The target is a WGR domain-containing protein from Chromatiaceae.

Target sequence: MGQRWINPEKARYYRVVLEQDLFGVWNLIACWGGLHSRRGGMRVTALASLDAGVAALDGIAKRRRQRGYVPMLPPPDPSAW

Starting antibody Fv, numbered sequentially along each chain: VH: EVQLVQSGAEVKKPGSSVKVSCKASGGSFRFVAFSWVRQAPGQGLEWMGVIDPYSGTTNYAQKFQGRVTITADESTSTAYMELSSLRSEDTAVYYCARENLDTDAVDSWGQGTLVTVSS VL: NFMLTQPHSVSESPGKTVTISCTRSSGKIGDYSLQWYQQRPGSAPTTVIYEDFFRASGVPDRFSGSIDSSSNSASLTISGLKTEDEADYYCQSDGDGYKTAVFGGGTKLTVL

This is the structural model for those sequences.
Amino acid sequence: MGQRWINPEKARYYRVVLEQDLFGVWNLIACWGGLHSRRGGMRVTALASLDAGVAALDGIAKRRRQRGYVPMLPPPDPSAW
Amino acid sequence: EVQLVQSGAEVKKPGSSVKVSCKASGGSFRFVAFSWVRQAPGQGLEWMGVIDPYSGTTNYAQKFQGRVTITADESTSTAYMELSSLRSEDTAVYYCARENLDTDAVDSWGQGTLVTVSS
Amino acid sequence: NFMLTQPHSVSESPGKTVTISCTRSSGKIGDYSLQWYQQRPGSAPTTVIYEDFFRASGVPDRFSGSIDSSSNSASLTISGLKTEDEADYYCQSDGDGYKTAVFGGGTKLTVL
């Protein structure tokens, strides 16, 4: 379960994924950087539940829009990430 | 690791101005913002304003509007905060902070600059 | 505009868990990014939590952030409390359009 945004004005991306690990723990994974650059950052945090993760994704989406990001479909080639 | 090094302590008289510098080293000046935050003795943190040095866009807290000017020089990787019409209540430690514009995280804080305003 | 309200002080024993609250006066707290900062005596602040949940680089995983929509508050939770955690803690959030920022009043954590 994941969402992706770009800020076309700044040529930046922001990507977030909610995944369950091998121990059943829900993890929120965020990645960001320049659209045409390999430089960027990544962070991971564990969440108490799937419901907490879905609420976090909803809040992130609202905040990304306030920062001028627009949602985008996943790229067809994962290397574009 | 980005380090922010601020200019030294200053003693000022009421009615004068102070300009504090904040030099960034070890990181990109792009896709970041520089905020200024002050702390009066025994008090909490108070946000003053921010500059995006790439666009030159600034925003100031209403309390400081008209007295504060925040600038940046990309060529020297230095941000500046100038506060005019100083009063005794402006005595504080002034911090610069470097924000990541993708995540809202402050990834570096300066060491702080004590500005003392006294007659 | 808005305010962020924190308790003035909290205390707890080493090894225990403490929670510091931060309540937003207007606007839904979850609609804005929320940060937590630590300030040890005589030192500059350092970032603990950003964007509600994420730990800054080098911050131990015993520090965590959470949001409670029903009380319109955020919480910083510190488990396995250590004496070096004794510090002032500030929350910070933004107004509409992320043009301005506000700090909470700060919370002094005492480890007894």

All structures and binding effects described here are computed, not measured.

## Step 1: heavy 31 and 55

F to N at heavy position 31, with S to K at heavy position 55, is strongly favored by the calculation. Heavy N31 rests against target R12, as the phenylalanine did. Heavy S55 had no lasting contact, whereas the lysine forms a salt bridge with target E9 and lies against target K10. Light E51 meanwhile loses its salt bridge to target R64. The new charge pair plausibly helps, but this step cannot apportion the credit. Both substitutions are carried forward as the current lead.

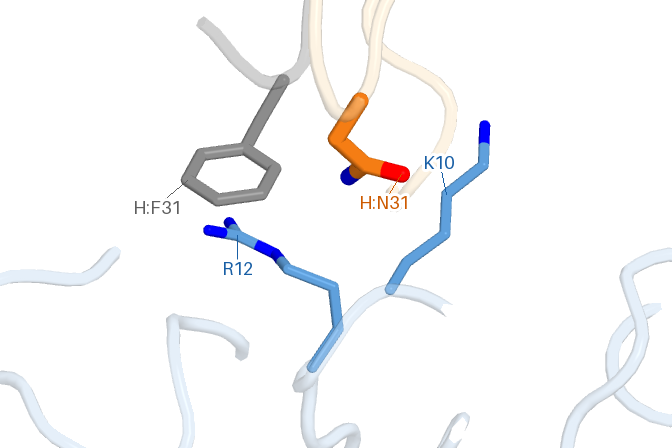
F to N at heavy position 31, with the old side chain in gray, the new one in orange, and target K10 and R12 in blue. Only one of the repeated predictions is pictured each time, with dashes for its possible hydrogen bonds; the text counts only contacts that most of the models share.

## Step 2: heavy 101, light 30

L to E at heavy position 101 and G to F at light position 30 come out far behind in the prediction. Heavy L101 only grazes target K10, R64 and R67, while light G30 hydrogen-bonds through its backbone to target R63. The variant cannot be placed reliably, so its contacts are unknown. A bulky ring replacing glycine may disturb that backbone.

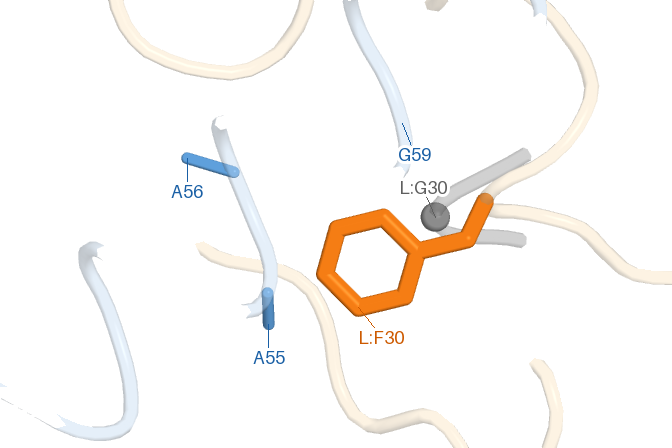
G to F at light position 30, with target A55, A56 and G59.

## Step 3: light 32 and 51

Y to R at light position 32, with E to A at light position 51, is computed to be highly unfavorable. Light 32 trades a glancing contact with target R63 for one with Q66. Light A51 merely brushes target R63, where the glutamate made a salt bridge, and light F53 leaves target L47. Adding positive charge beside a basic helix, or emptying space at light 51, could be responsible.

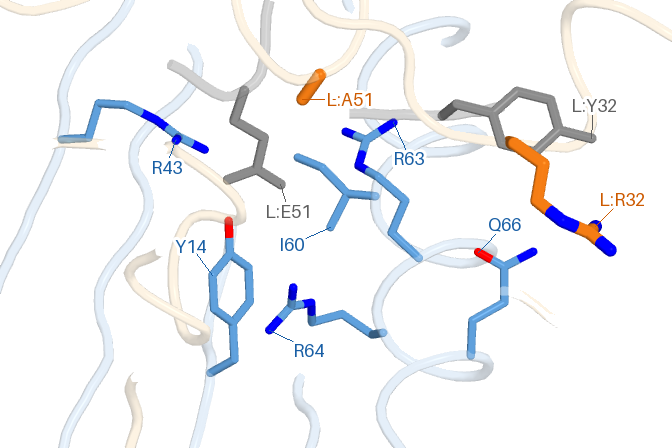
E to A at light position 51 and Y to R at light position 32, with target Y14, R63, R64 and Q66.

## Step 4: heavy 54 and 104

Y to F at heavy position 54, with D to F at heavy position 104, is predicted to be neutral. Heavy 54 gives up faint contacts with target E9 and K10. Heavy F104 replaces a salt bridge to target R67 with packing against R64 and R67. Elsewhere, light E51 regains target R64 and heavy D102 loses its hydrogen bond to target Y69. Aromatic rings can stack on arginines, which may offset the lost charge. Neither substitution is kept.

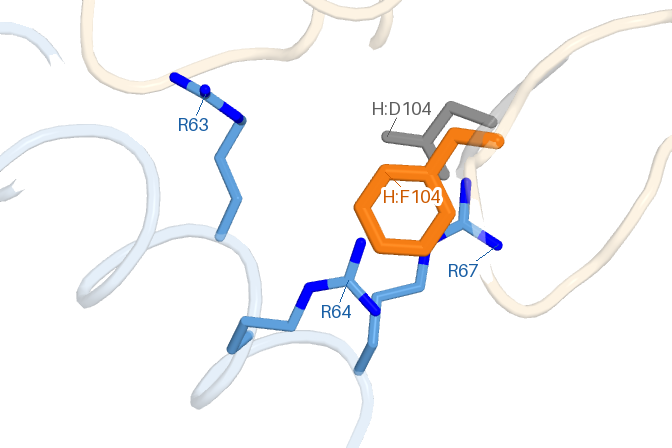
D to F at heavy position 104, with target R63, R64 and R67.

## Step 5: heavy 102, light 52

The variant with D to G at heavy position 102 and D to T at light position 52 greatly underperforms in silico. Heavy D102 pairs with target R12, packs against W32, and hydrogen-bonds to Y69 and, through backbone, to R64. Light D52 pairs with target R63. No dependable complex emerges without them. The well-connected heavy aspartate seems the likelier loss, though it is not tested alone.

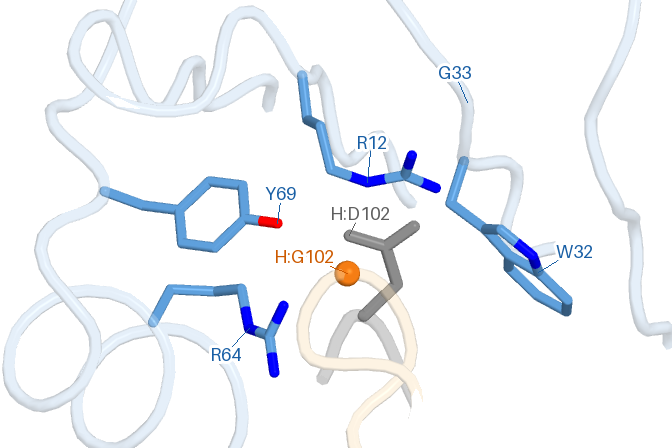
D to G at heavy position 102, with target R12, W32, R64 and Y69.

## Step 6: heavy 55, light 33

The calculation strongly disfavors K to D at heavy position 55 with S to A at light position 33. Heavy K55 pairs with target E9, while light S33 just reaches target R63. The variant's placement is uncertain, but the charge reversal would set an acid beside target E9, so repulsion is a reasonable guess.

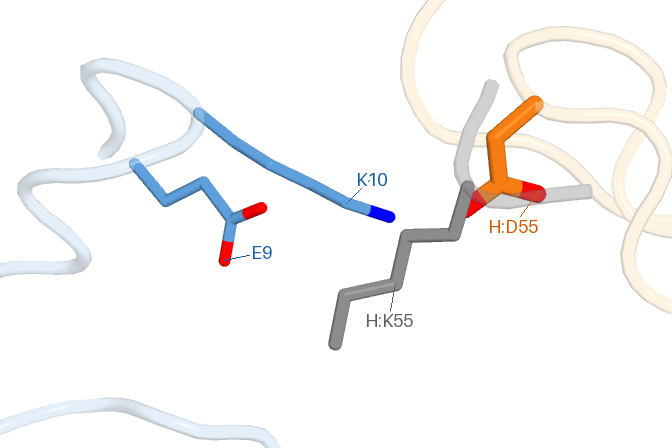
K to D at heavy position 55, with target E9 and K10.

## Step 7: heavy 102, light 54

D to E at heavy position 102 and F to E at light position 54 are together predicted to be deleterious. The antibody sits differently. Heavy E102 keeps target W32 and R64, but pairs with R43 instead of R12, exchanges Y69 for Y14, and adds a backbone hydrogen bond to R67. Light F54 covered target L28, A30, R43, V44 and T45, whereas the glutamate finds no stable partner. A carboxylate probably suits that largely nonpolar strand surface poorly.

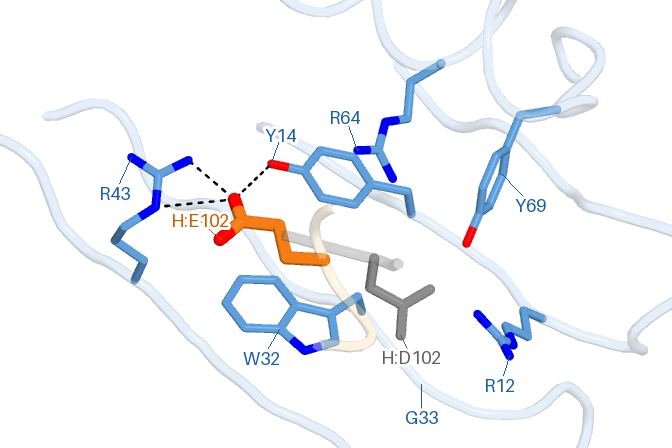
D to E at heavy position 102, with target R12, Y14, W32, R43, R64 and Y69.

## Step 8: light 51 and 96

With E to W at light position 51 and D to Q at light position 96, the design falls far behind in the prediction. In the current lead, light E51 pairs with target R63 and light D96 skims target Q66. The variant has no trustworthy binding mode. Tryptophan may be too large here, and both substitutions remove negative charge near the basic helix.

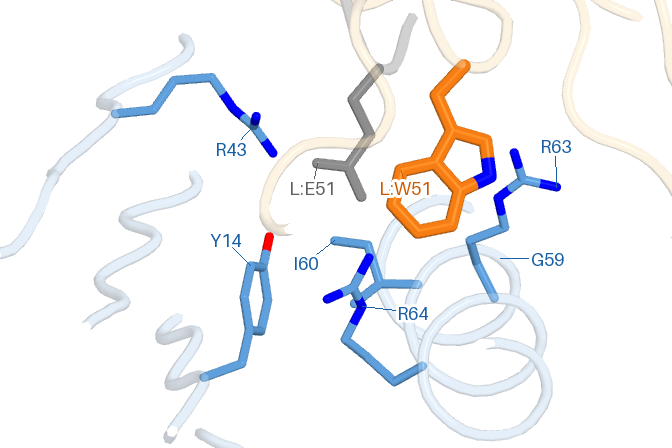
E to W at light position 51, with target Y14, R43, I60, R63 and R64.

## Step 9: heavy 31 and 101

N back to F at heavy position 31, with L to E at heavy position 101, is computed to be very unfavorable. Heavy N31 lies against target R12 and heavy L101 makes only marginal contacts; those of their replacements cannot be assigned. Heavy E101 also features in step 2, which suggests that nearby basic residues are not enough to make an acid welcome.

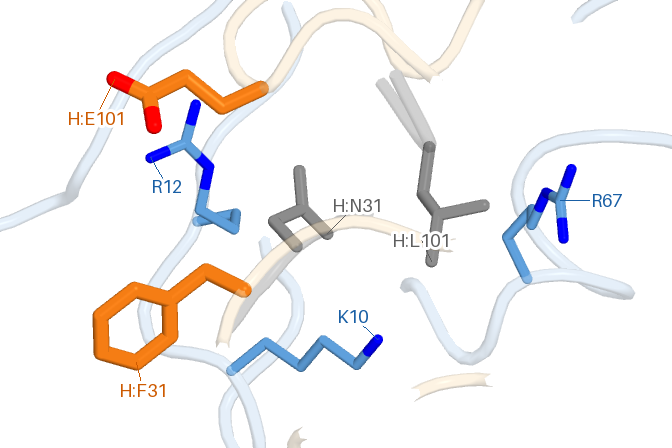
N to F at heavy position 31 and L to E at heavy position 101, laid onto the earlier design's pose, with target K10, R12 and R67.

## Step 10: light 32 and 95

Y to D at light position 32, combined with G to T at light position 95, underperforms in silico. Light D32 stays peripheral, brushing target Q66 as well as R63, and light 95 loses its slight contact with Q66. Target R67 switches its salt bridge from heavy E99 to light D94. Light D31 stops packing against target K62, and light Y98 against target Q66. The cost may lie in these shifted neighbors.

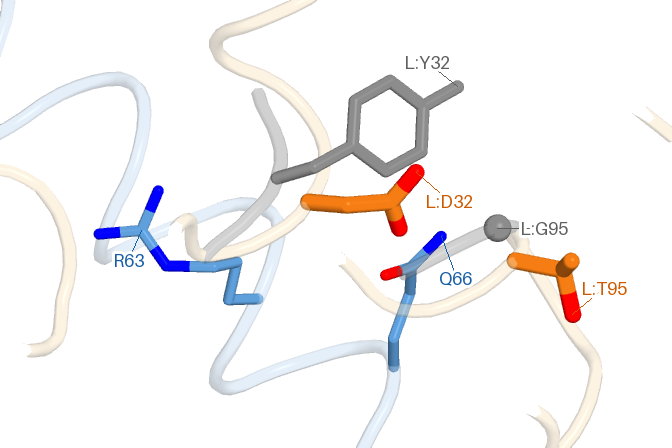
Y to D at light position 32 and G to T at light position 95, with target R63 and Q66.

## Step 11: heavy 31 and 101

N to L at heavy position 31 and L to Y at heavy position 101 are heavily disfavored by the calculation. The original residues pack against target R12 and skirt target K10, R64 and R67, respectively. With no reliable model of the new complex, the contacts do not explain the drop.

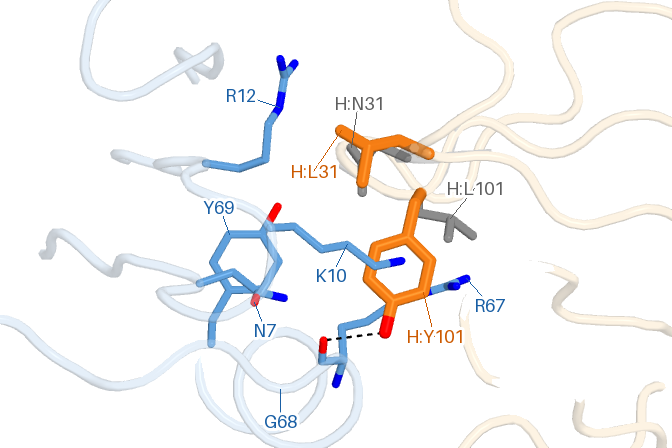
L to Y at heavy position 101 and N to L at heavy position 31, with target K10, R12, R67 and Y69.

## Step 12: heavy 103, light 98

T to Y at heavy position 103, with Y to N at light position 98, is predicted to be severely deleterious. Either residue at heavy 103 packs against target W32. Light Y98 lies along target Q66 and R67, but the asparagine only grazes these and R63. Losing the ring's broad contact with the helix is the visible suspect, although extra bulk at heavy 103 may contribute.

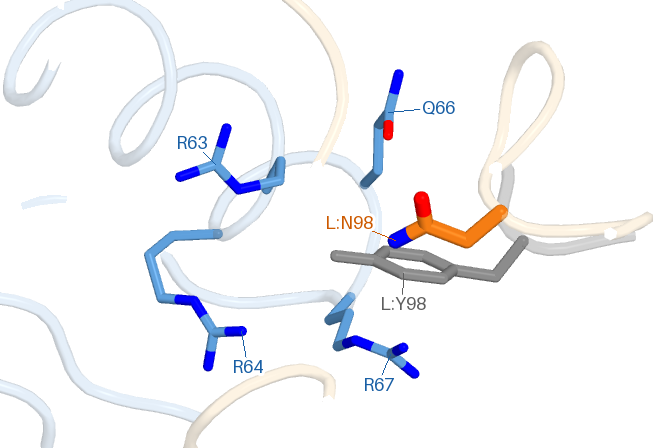
Y to N at light position 98, with target R63, R64, Q66 and R67.

## Step 13: light 51 and 52

E to L at light position 51 and D to M at light position 52 come out level with the current lead in the prediction. Both salt bridges to target R63 give way to faint contacts, with light L51 also brushing target Y14. Heavy R30 gains hydrogen bonds to the backbone of target E9 and K10. These light-chain charges thus appear dispensable, or at least compensated, so lost charge alone is an unlikely explanation for steps 3 and 8. The pair is not kept.

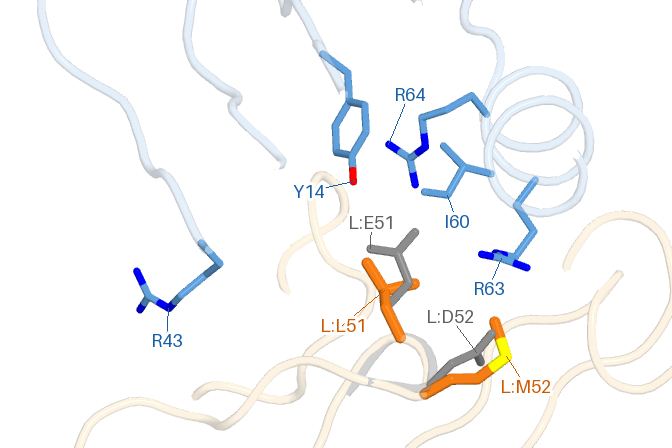
E to L at light position 51 and D to M at light position 52, with target Y14, R43, I60, R63 and R64.

## Step 14: heavy 31, light 54

N to F at heavy position 31, with F to W at light position 54, underperforms by a wide margin in silico. Light W54 covers the same strand residues as the phenylalanine, while light F53 shifts from target L47 to L28 and light E51 regains target R64. Heavy F31 keeps target R12 and adds K10, which heavy K55 no longer packs against. These modest changes do not readily explain so large a loss.

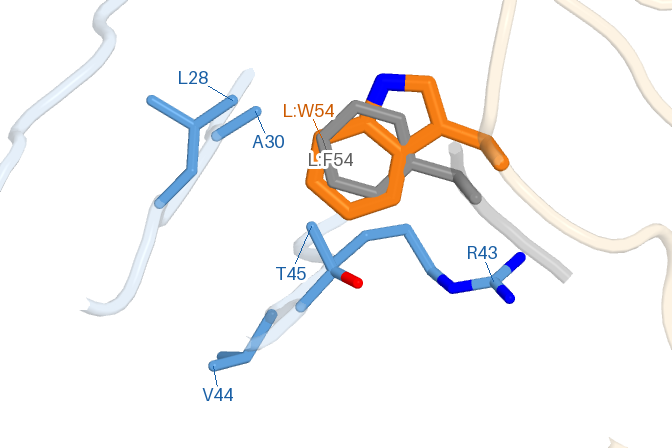
F to W at light position 54, with target L28, A30, R43, V44 and T45.

## Step 15: heavy 101 and 103

L to G at heavy position 101 and T to D at heavy position 103 are computed to be strongly unfavorable. The leucine hardly meets the target, the threonine rests on target W32, and the variant finds no convincing placement. Glycine may loosen the loop around heavy D102, and aspartate may be a poor partner for the indole ring.

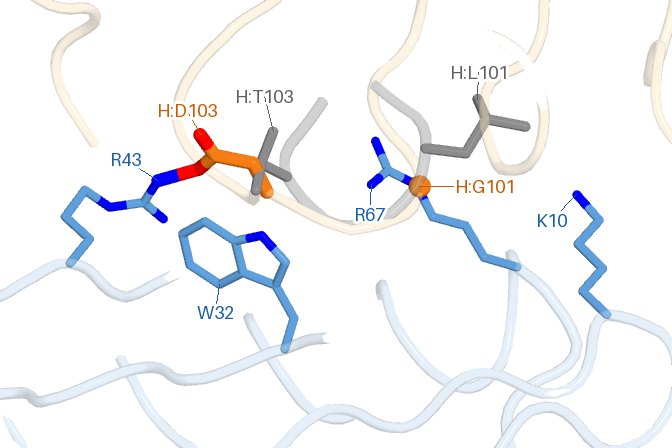
T to D at heavy position 103 and L to G at heavy position 101, with target K10, W32, R43 and R67.

## Step 16: heavy 101 and 104

The calculation sharply disfavors L to Y at heavy position 101 with D to E at heavy position 104. Glutamate keeps the charge with which heavy D104 engages target R67, but the model is too uncertain to show whether that bridge survives. Every variant replacing heavy L101 so far lacks a reliable placement. Despite its sparse contacts, the leucine may shape the loop, although it never changes alone.

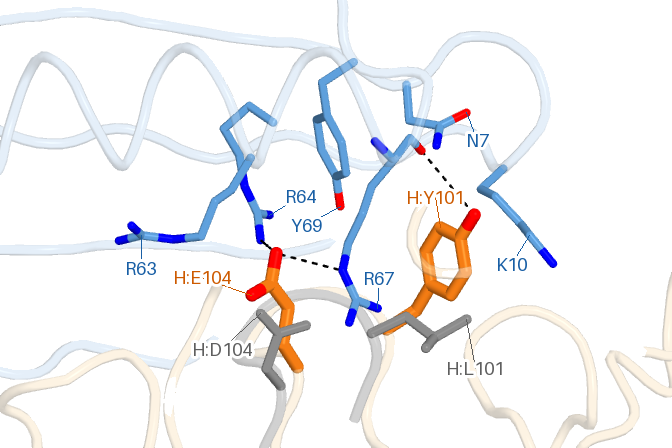
L to Y at heavy position 101 and D to E at heavy position 104, with target K10, R63, R64 and R67.

## Step 17: light 50 and 96

Y to F at light position 50, with D to E at light position 96, comes out far ahead in the prediction. Light Y50, a framework residue, only skimmed target W32 and R43, whereas the phenylalanine packs against both. Light D96 scarcely reached target Q66, but the glutamate hydrogen-bonds to it and forms a salt bridge with target K62. Removing the hydroxyl may let the ring settle closer, and the extra methylene probably gives the acid its reach. Both are kept, and their contributions cannot be separated.

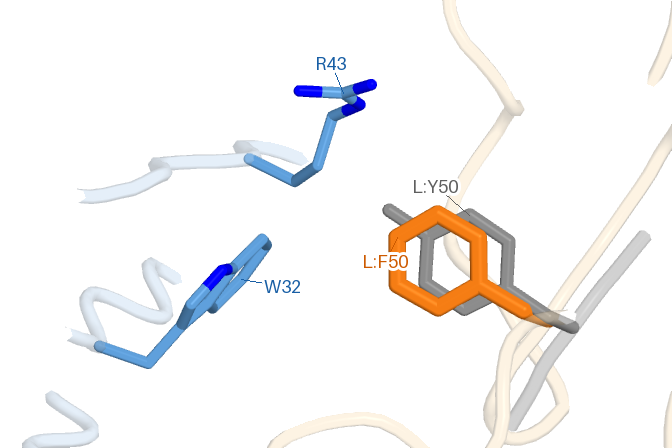
Y to F at light position 50, with target W32 and R43.

## What the predictions favor

The best design overall comes from step 17 and far outperforms the start in silico. It carries heavy N31 and K55 with light F50 and E96.

Final sequences: VH: EVQLVQSGAEVKKPGSSVKVSCKASGGSFRNVAFSWVRQAPGQGLEWMGVIDPYKGTTNYAQKFQGRVTITADESTSTAYMELSSLRSEDTAVYYCARENLDTDAVDSWGQGTLVTVSS VL: NFMLTQPHSVSESPGKTVTISCTRSSGKIGDYSLQWYQQRPGSAPTTVIFEDFFRASGVPDRFSGSIDSSSNSASLTISGLKTEDEADYYCQSDGEGYKTAVFGGGTKLTVL

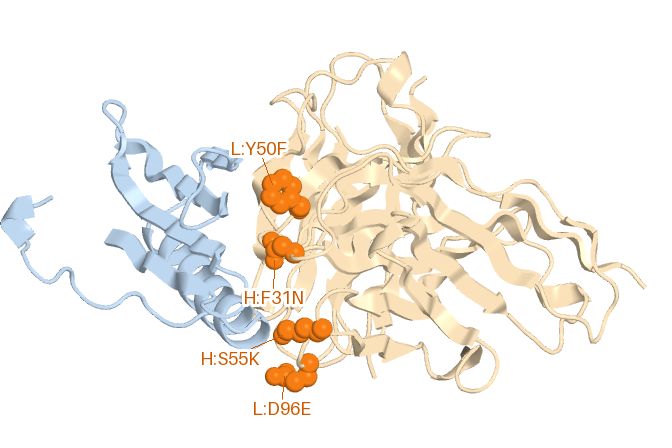
The final complex, with the target in pale blue, the binder in pale orange, and side chains that differ from the start as orange spheres.

The predictions favor aromatic rings against the target's strands. Light F50 sits on target W32 and R43, light F54 on target L28, A30, R43 and T45, and light F53 extends that patch to target L47 and A56. Alongside, they favor a short acid at heavy 102, linking target R12, W32, R64 and Y69, flanked by leucine at heavy 101 and threonine at heavy 103.

Along the basic helix, they favor acids that reach their partners, with light D31 and E96 at target K62, plus glycine at light 30 and a tyrosine at light 98 over target Q66 and R67. Not every salt bridge seems necessary: phenylalanine at heavy 104, and leucine and methionine at light 51 and 52, occur in variants computed to be neutral.

Near target E9, K10 and R12, the favored pair is heavy N31 and K55. The lysine's role is uncertain, since its salt bridge is absent from the final model, where heavy R30, D52 and Y54 contact that loop.

The predictions argue against replacing heavy L101 or D102, putting acids at heavy 55, heavy 103 or light 54, enlarging light G30, putting tryptophan at light 51 or 54, and giving up the tyrosines at light 32 or 98. Each of these cautions is inferred from paired substitutions.